Scientist: The target is molybdopterin-guanine dinucleotide biosynthesis protein A from Actinomycetaceae: MVHTAIILAGGTARRLGGVSKPDYNVAGRRLLDIVLDELDMHNVPAERVVVVGPPTLSVPTGVRRVLEDPPYGGPLAGIGAGVDCLDLADSDLVAFGTCDAPLASRMYSQLVEAVNNDPTSDGAAPVTADAEHWIQYMHGVYRFGVLKNLVTERDRPFRSAFRHLNVATVSDCSNWCIDVDTPDDAYRLAEMLA

The starting design is an 83-residue minibinder: QNYEGLDAAELYKALDAIYEAMLKDPDNAEAYLAEFKALYEVFMALGGLTERQKIRANTLLHSITLDYKKIMAKLAKRNGLNQ

Predicted starting complex, target first:
């Protein structure tokens, strides 16, 4: 099972009108609230969620909010802040996610199965089902013992810490890891939620 | 560097090292991307690659291509302001 999810909730939705991305509404709910509801449905309740975001971001009771210090260090520094606040067993599984892809937790049962089927793996991550076939490390599930030892640096691409890991792959045939970056994306998300 | 006789794991590390070098030395990004692409062809020509090995290498190619485009856009802005 996924023990904890670390959700990156920073940034501005420039293509969605310039509002805070986690506060952007789809079908009457904030993107962040959609993420948290999906996590709960996939057995990651609020008390096992860490949100990485600014202190002004409203989070529900039970959700832990953290931020890299100093702020604005990029996604890798944000994940580092999330990992640093955890004290888990080395075998515990930690998932990453973003408000950009609120349905990604629907992959968790397949990702956990992939990790369990490969004891030598450091984790598992979705692969895009399209012709590009690339690993979405930001939506992966990883062993905490591996994450404790990652070097996280400011202003570096997120994947720079992950591309040397032994990661099992799972095709995202249902496109659960689709990003919400434009009004058309938000419309598609609303349809998927209906 | 001579890549003959290297296995998939060794070639993957070399691909990753070229990508890292591009990020640290963005003014020479075009040369790094060209070197990366040449080595990527050597990697993909290996016999016996697993699907995971192919996808991992393709993920590096996807990543370096995106970061190359970002670097070139940044350099073009800088050069346009100076010209």
């Amino acid at each position: 099972m996924v023990h904890t999810a670390i959700i990156l909730a920073g940034g501005t939705a420039r293509r969605l009108g310039g509002v805070s991305k986690p506060d952007y509404n789809v079908a009457g709910r904030r993107l962040l609230d959609i993420v948290l509801d999906e996590l709960d449905m996939h057995n990651v309740p609020a008390e096992r969620v860490v949100v990485v975001g600014p202190p002004t971001l409203s989070v529900p009771t039970g959700v832990r909010r953290v931020l890299e210090d100093p702020p604005y260090g990029g996604p890798l520094a944000g994940i580092g802040a999330g990992v640093d606040c955890l004290d888990l067993a080395d075998s515990d599984l930690v998932a990453f996610g973003t408000c950009d892809a609120p349905l990604a937790s629907r992959m968790y049962s397949q990702l956990v199965e992939a990790v369990n089927n490969d004891p030598t793996s450091d984790g598992a991550a979705p692969v895009t089902a399209d012709a590009e076939h690339w690993i979405q490390y930001m939506h992966g599930v990883y062993r905490f013992g591996v994450l404790k030892n990652l070097v996280t640096e400011r202003d570096r691409p997120f994947r720079s810490a992950f591309r040397h890991l032994n990661v099992a792959t799972v095709s995202d045939c249902s496109n659960w890891c689709i990003d919400v970056d434009t009004p058309d994306d938000a419309y598609r998300l609303a349809e998927m939620l209906a | 560097q001579n890549y003959e006789g290297l296995d998939a794991a060794e070639l993957y590390k070399a691909l990753d090292a070229i990508y890292e070098a591009m990020l640290k030395d963005p003014d020479n990004a075009e040369a790094y991307l060209a070197e990366f692409k040449a080595l990527y062809e050597v990697f993909m020509a290996l016999g016996g690659l697993t699907e995971r090995q192919k996808i991992r290498a393709n993920t590096l190619l996807h990543s370096i291509t995106l970061d190359y485009k970002k670097i070139m856009a940044k350099l073009a802005k800088r050069n346009g302001l100076n010209q």

How does it sit?

Colleague: Every structure and binding outcome here is a prediction, with no measurement behind it. On binder helix 1, D16, Y19 and E20 gather around target R163. On helix 3, I55 and T59 rest against target I135, H62 meets target W134, and D67 pairs with target R159.

Scientist: Binder I55 lies against target V127 and I135. Where does I55H stand relative to the start, our initial reference?

Colleague: Behind it in predicted binding. The variant has no reliable placement, so its contacts are unknown, but polar histidine probably suits this hydrophobic patch poorly.

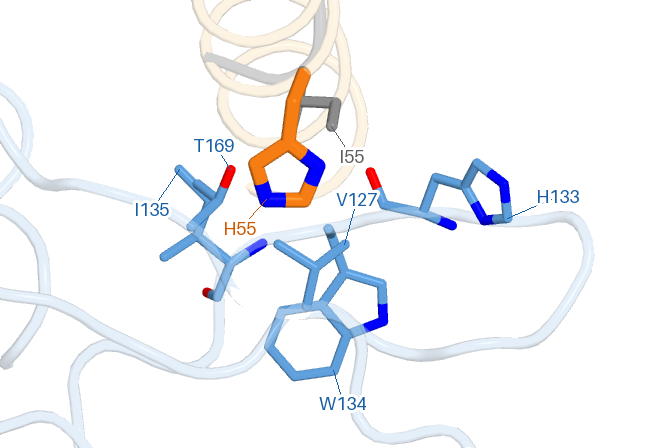
I55H is overlaid on the earlier pose near target V127 and I135, with the old side chain gray, the new one orange and target residues blue. These views use one predicted model apiece and draw its polar contacts as dashes; the text follows the consensus of the predictions, so the two can differ.

Scientist: On helix 3, L66 grazes target R159, and K70 puts a positive charge near it. Is L66E/K70E likely to reinforce the interaction?

Colleague: Yes, that is the prediction, and this becomes the reference. Binder E66 only brushes that arginine, and E70 has no persistent contact. Replacing repulsion with nearby negative charge may help, though neither mutation can be credited alone.

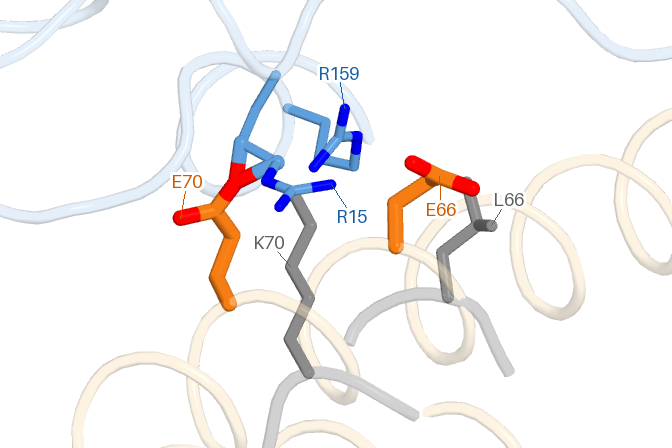
L66E/K70E is shown with target R15 and R159.

Scientist: A38, on binder helix 2, has no steady target contact. Is A38E beneficial, detrimental or neutral?

Colleague: Neutral, as computed, so it isn't kept. The glutamate finds no partner either, which probably explains that.

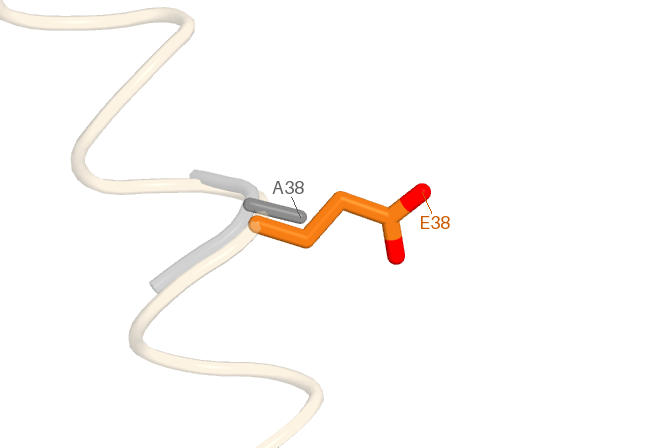
A38E is shown with no target residue close enough to draw.

Scientist: Binder loop residues D7 and D27 also lack regular contacts. How does D7S/D27E compare with the reference?

Colleague: It falls behind in predicted binding. Neither new residue engages the target, yet binder R52 loses hydrogen bonds to target N166 and the V167 backbone. The contacts don't explain that indirect effect.

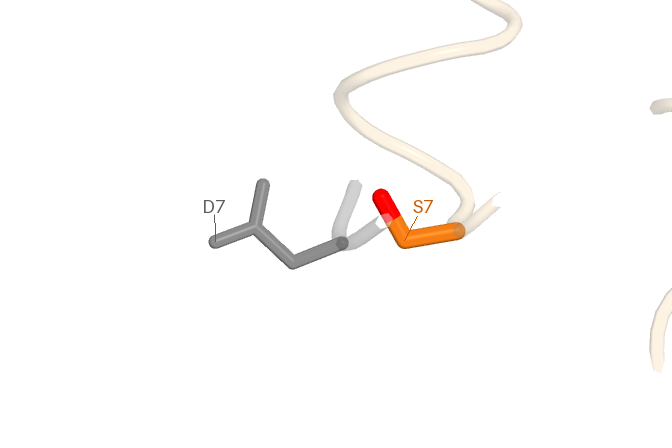
D7S is shown without any target residue in range.

Scientist: Binder E20 forms a salt bridge with target R163, while N79 on helix 3 has no lasting contact. Should E20D/N79K strengthen binding?

Colleague: No, it is expected to stay about the same, and the reference stands. Binder D20 keeps the bridge and K79 stays unengaged, suggesting a shorter acid suffices at 20.

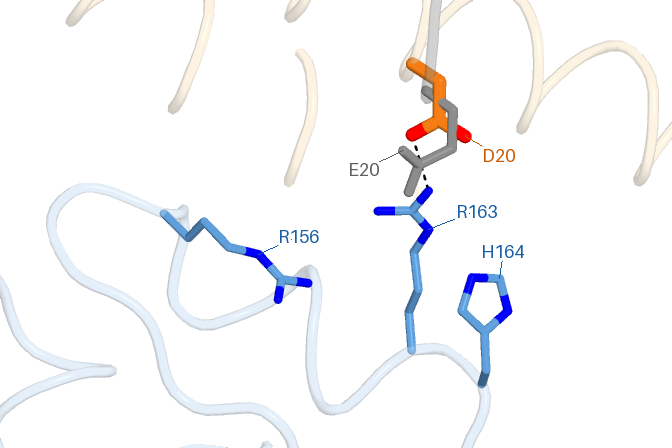
E20D is shown with target R156, R163 and H164.

Scientist: Y12, on binder helix 1, just skims target R163. What label fits Y12P?

Colleague: Detrimental, by prediction. That light contact disappears, but the likelier cost is to the helix, since proline cannot donate a backbone hydrogen bond.

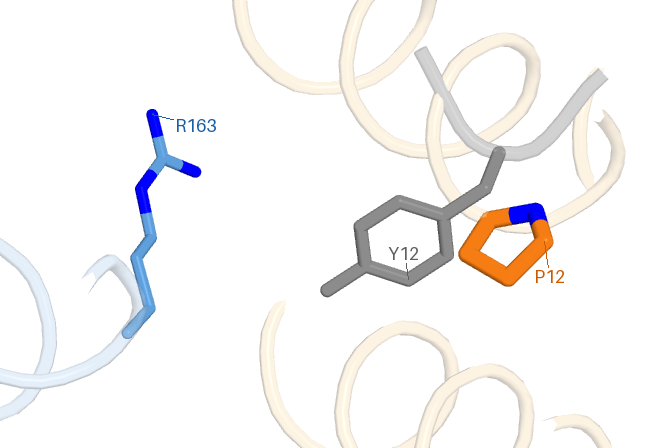
Y12P is shown with target R163.

Scientist: Binder R52 hydrogen-bonds to target N166 and the V167 backbone. Binder D67 rests on target P157 and pairs with R159. Where does R52Y/D67Q land?

Colleague: Behind the reference in modelled binding. The tyrosine only brushes target L165, V167 and T169, while the glutamine keeps P157 but loses the salt bridge. Binder Y19 also leaves target R163. Lost polar contacts may be responsible, but this step cannot separate the mutations.

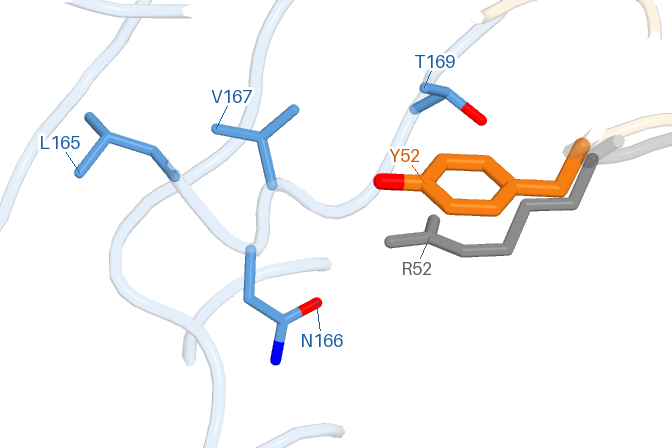
R52Y is shown with target L165, N166, V167 and T169.

Scientist: Binder E66 makes only glancing contact with target R159. Would E66N reinforce the interaction?

Colleague: No, it is predicted to undermine it severely. The asparagine holds no steady contact. Negative charge here may matter more than the light touch suggests, since electrostatic attraction acts without close packing.

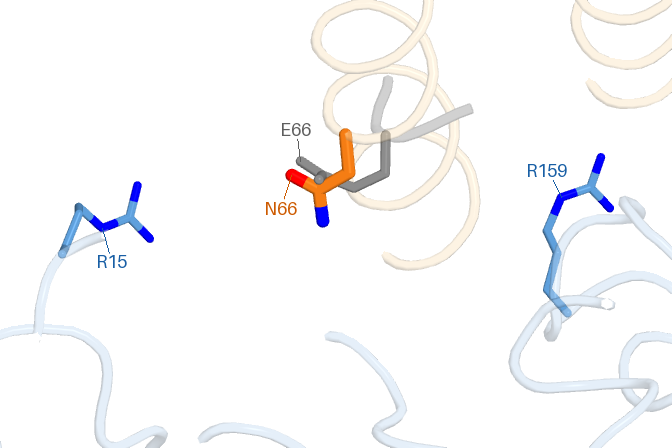
E66N is shown with target R15 and R159.

Scientist: N58, on binder helix 3, sits against target E132 and hydrogen-bonds to its backbone. How would you classify N58D?

Colleague: Strongly detrimental in the predictions. The bond is lost, leaving faint contacts with target E132, H133 and W134. Aspartate lacks asparagine's side-chain hydrogen-bond donor and brings negative charge near a glutamate, and both probably hurt.

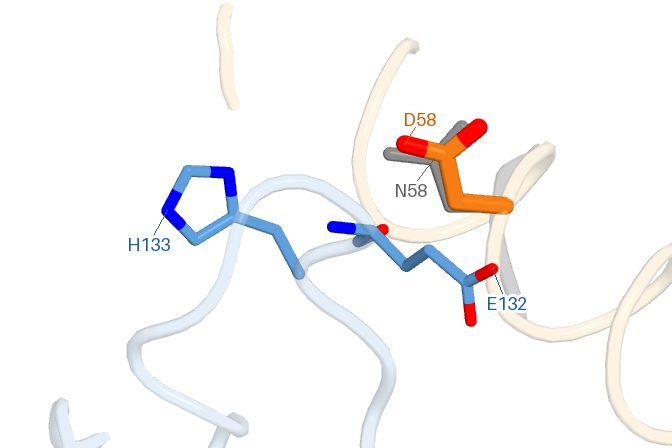
N58D is shown with target E132 and H133.

Scientist: The reference still has R52 bonded to target N166 and the V167 backbone. Where does R52K stand?

Colleague: Ahead in predicted binding, so it is carried forward. The lysine has no stable target contact in this model, so the contacts don't explain the gain. Arginine's bonds appear dispensable.

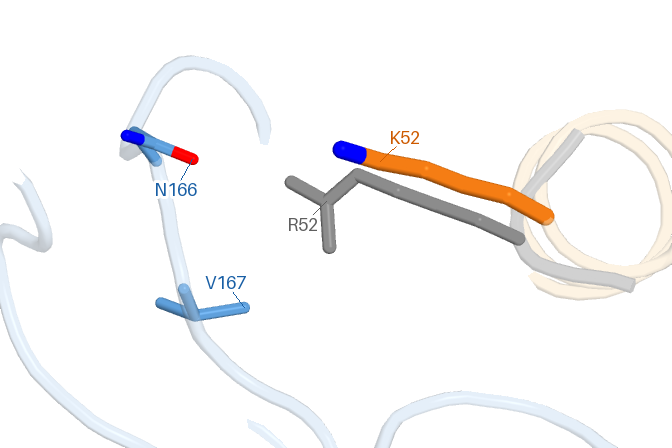
R52K is shown with target N166 and V167.

Scientist: Binder I55 now nestles against target V127, H133 and I135. Is I55S likely to tighten binding?

Colleague: No, predicted binding is far weaker. Serine retains only I135. Binder T59 loses its packing against target I135, as does binder D67 against target P157. New hydrogen bonds from binder Y19, K52 and H62 apparently cannot make up for the missing hydrophobic bulk.

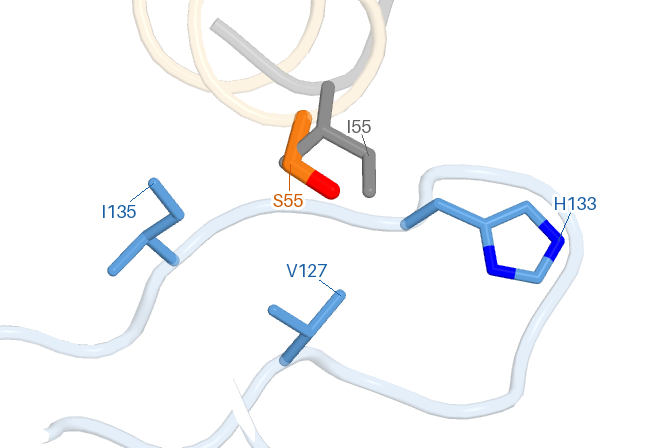
I55S is shown with target V127, H133 and I135.

Scientist: Binder D16 makes a salt bridge with target R163. Is D16R helpful, harmful or neutral?

Colleague: Very harmful, as computed. No dependable bound arrangement emerges. The charge reversal presumably turns attraction to that arginine into repulsion.

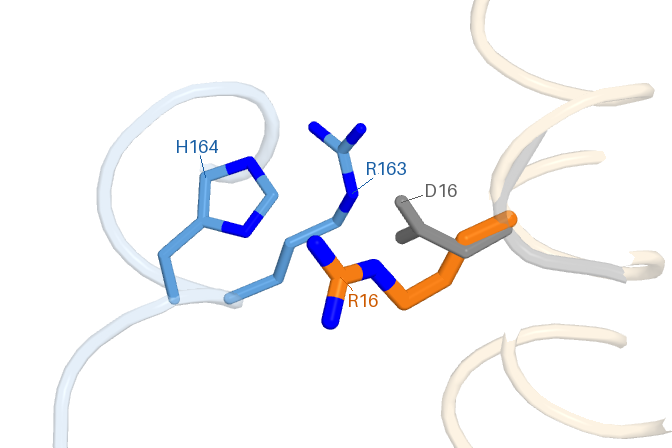
D16R is overlaid on the earlier pose beside target R163 and H164.

Scientist: R56, on binder helix 3, now only grazes target R163 and L165. How does R56L rank against the reference?

Colleague: Ahead in predicted binding, making it the new reference. The leucine lightly touches target I135. Binder K52 gains contact with target T169, and binder E66 with target R159. Meanwhile, binder E20 loses its bridge to target R156, and binder D67 leaves target P157. Removing a positive charge near target R163 may help, as may leucine's nonpolar, helix-friendly character.

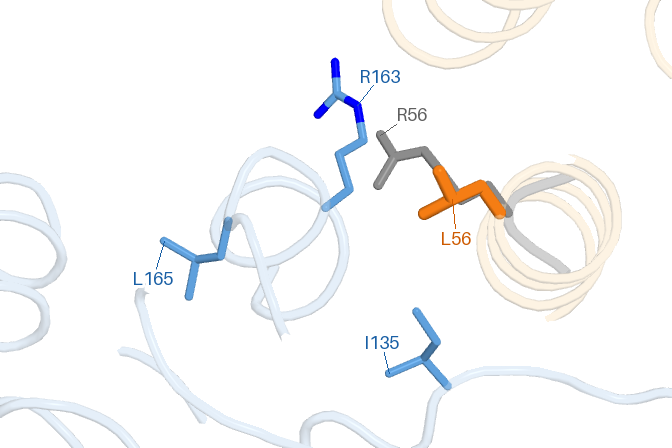
R56L is shown with target I135, R163 and L165.

Scientist: Binder Y19 leans on target R163, and binder I55 on target V127 and I135. Would Y19M/I55T strengthen the interaction?

Colleague: No, it is expected to weaken it greatly. Methionine keeps the arginine contact, but threonine only skims its patch. Binder K52 loses target V167 and T169, and binder D67 trades its bridge to target R159 for contact with P157. Poorer packing at 55 would fit the other substitutions there, though Y19M may contribute.

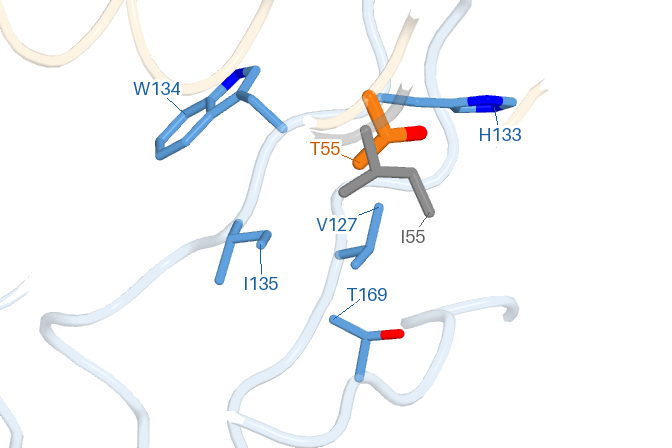
I55T is shown with target V127, H133, W134 and I135.

Scientist: L61, on binder helix 3, has no sustained target contact. Which label does L61K get?

Colleague: Neutral by prediction, and it isn't adopted. The lysine also stays unengaged, probably why it is tolerated. Elsewhere, binder D67 regains target P157 while binder K52 loses target T169.

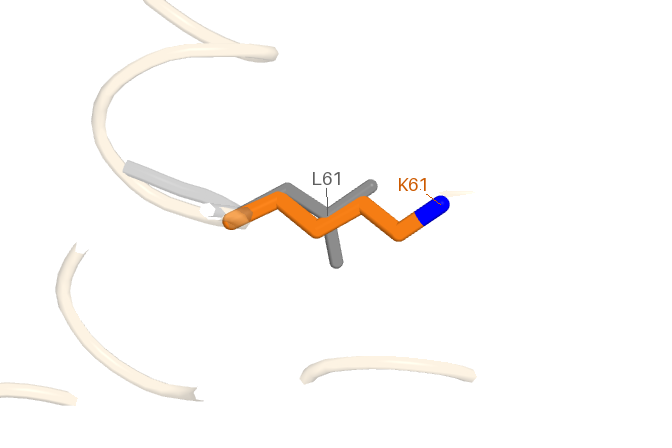
L61K is shown with no target residue near enough to include.

Scientist: K13, on binder helix 1, has no consistent target partner. Where does K13R stand?

Colleague: Far behind the reference in computed binding. The arginine forms a salt bridge with target E68, but the binder shifts, and its Y19 and E66 lose their packing against target R163 and R159, respectively. The new bridge may favor a poorer overall fit.

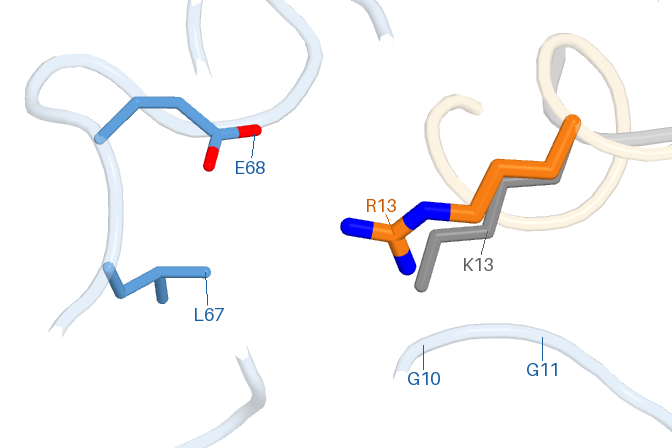
K13R is shown near target G10, G11, L67 and E68, with the old binder overlaid on the new pose.

Scientist: Which design comes out best overall?

Colleague: The one carrying R52K/R56L/L66E/K70E, which has a confidently modelled interface and is predicted to bind far better than the start: QNYEGLDAAELYKALDAIYEAMLKDPDNAEAYLAEFKALYEVFMALGGLTEKQKILANTLLHSITEDYKEIMAKLAKRNGLNQ

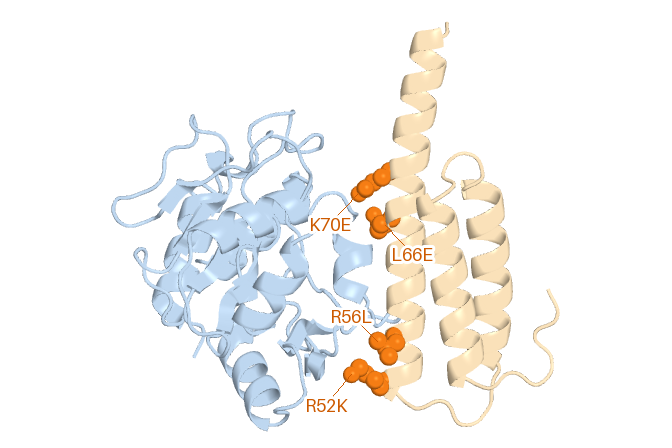
The final complex shows the target in pale blue, the binder in pale orange, and side chains that differ from the start as orange spheres.

Scientist: So what does this target want from a binder?

Colleague: The predictions favor hydrophobic packing alongside acids facing the target's arginines. Binder position 55 prefers isoleucine against target V127 and I135, and 58 prefers asparagine bonding to the target E132 backbone. Binder T59 and H62 extend that surface onto target Y137 and W134, though neither is varied here.

Target R163 is best met by binder D16 and either acid at 20, with Y19 alongside, and target R159 by acids at binder 66, 67 and 70, although 67 and 70 change only in paired mutations. Lysine at binder 52 and leucine at 56 are both favored over arginine.

On the binder, the predictions argue against polar residues at 55, aspartate at 58, losing the charge at 66, proline at 12, and arginine at 13 or 16.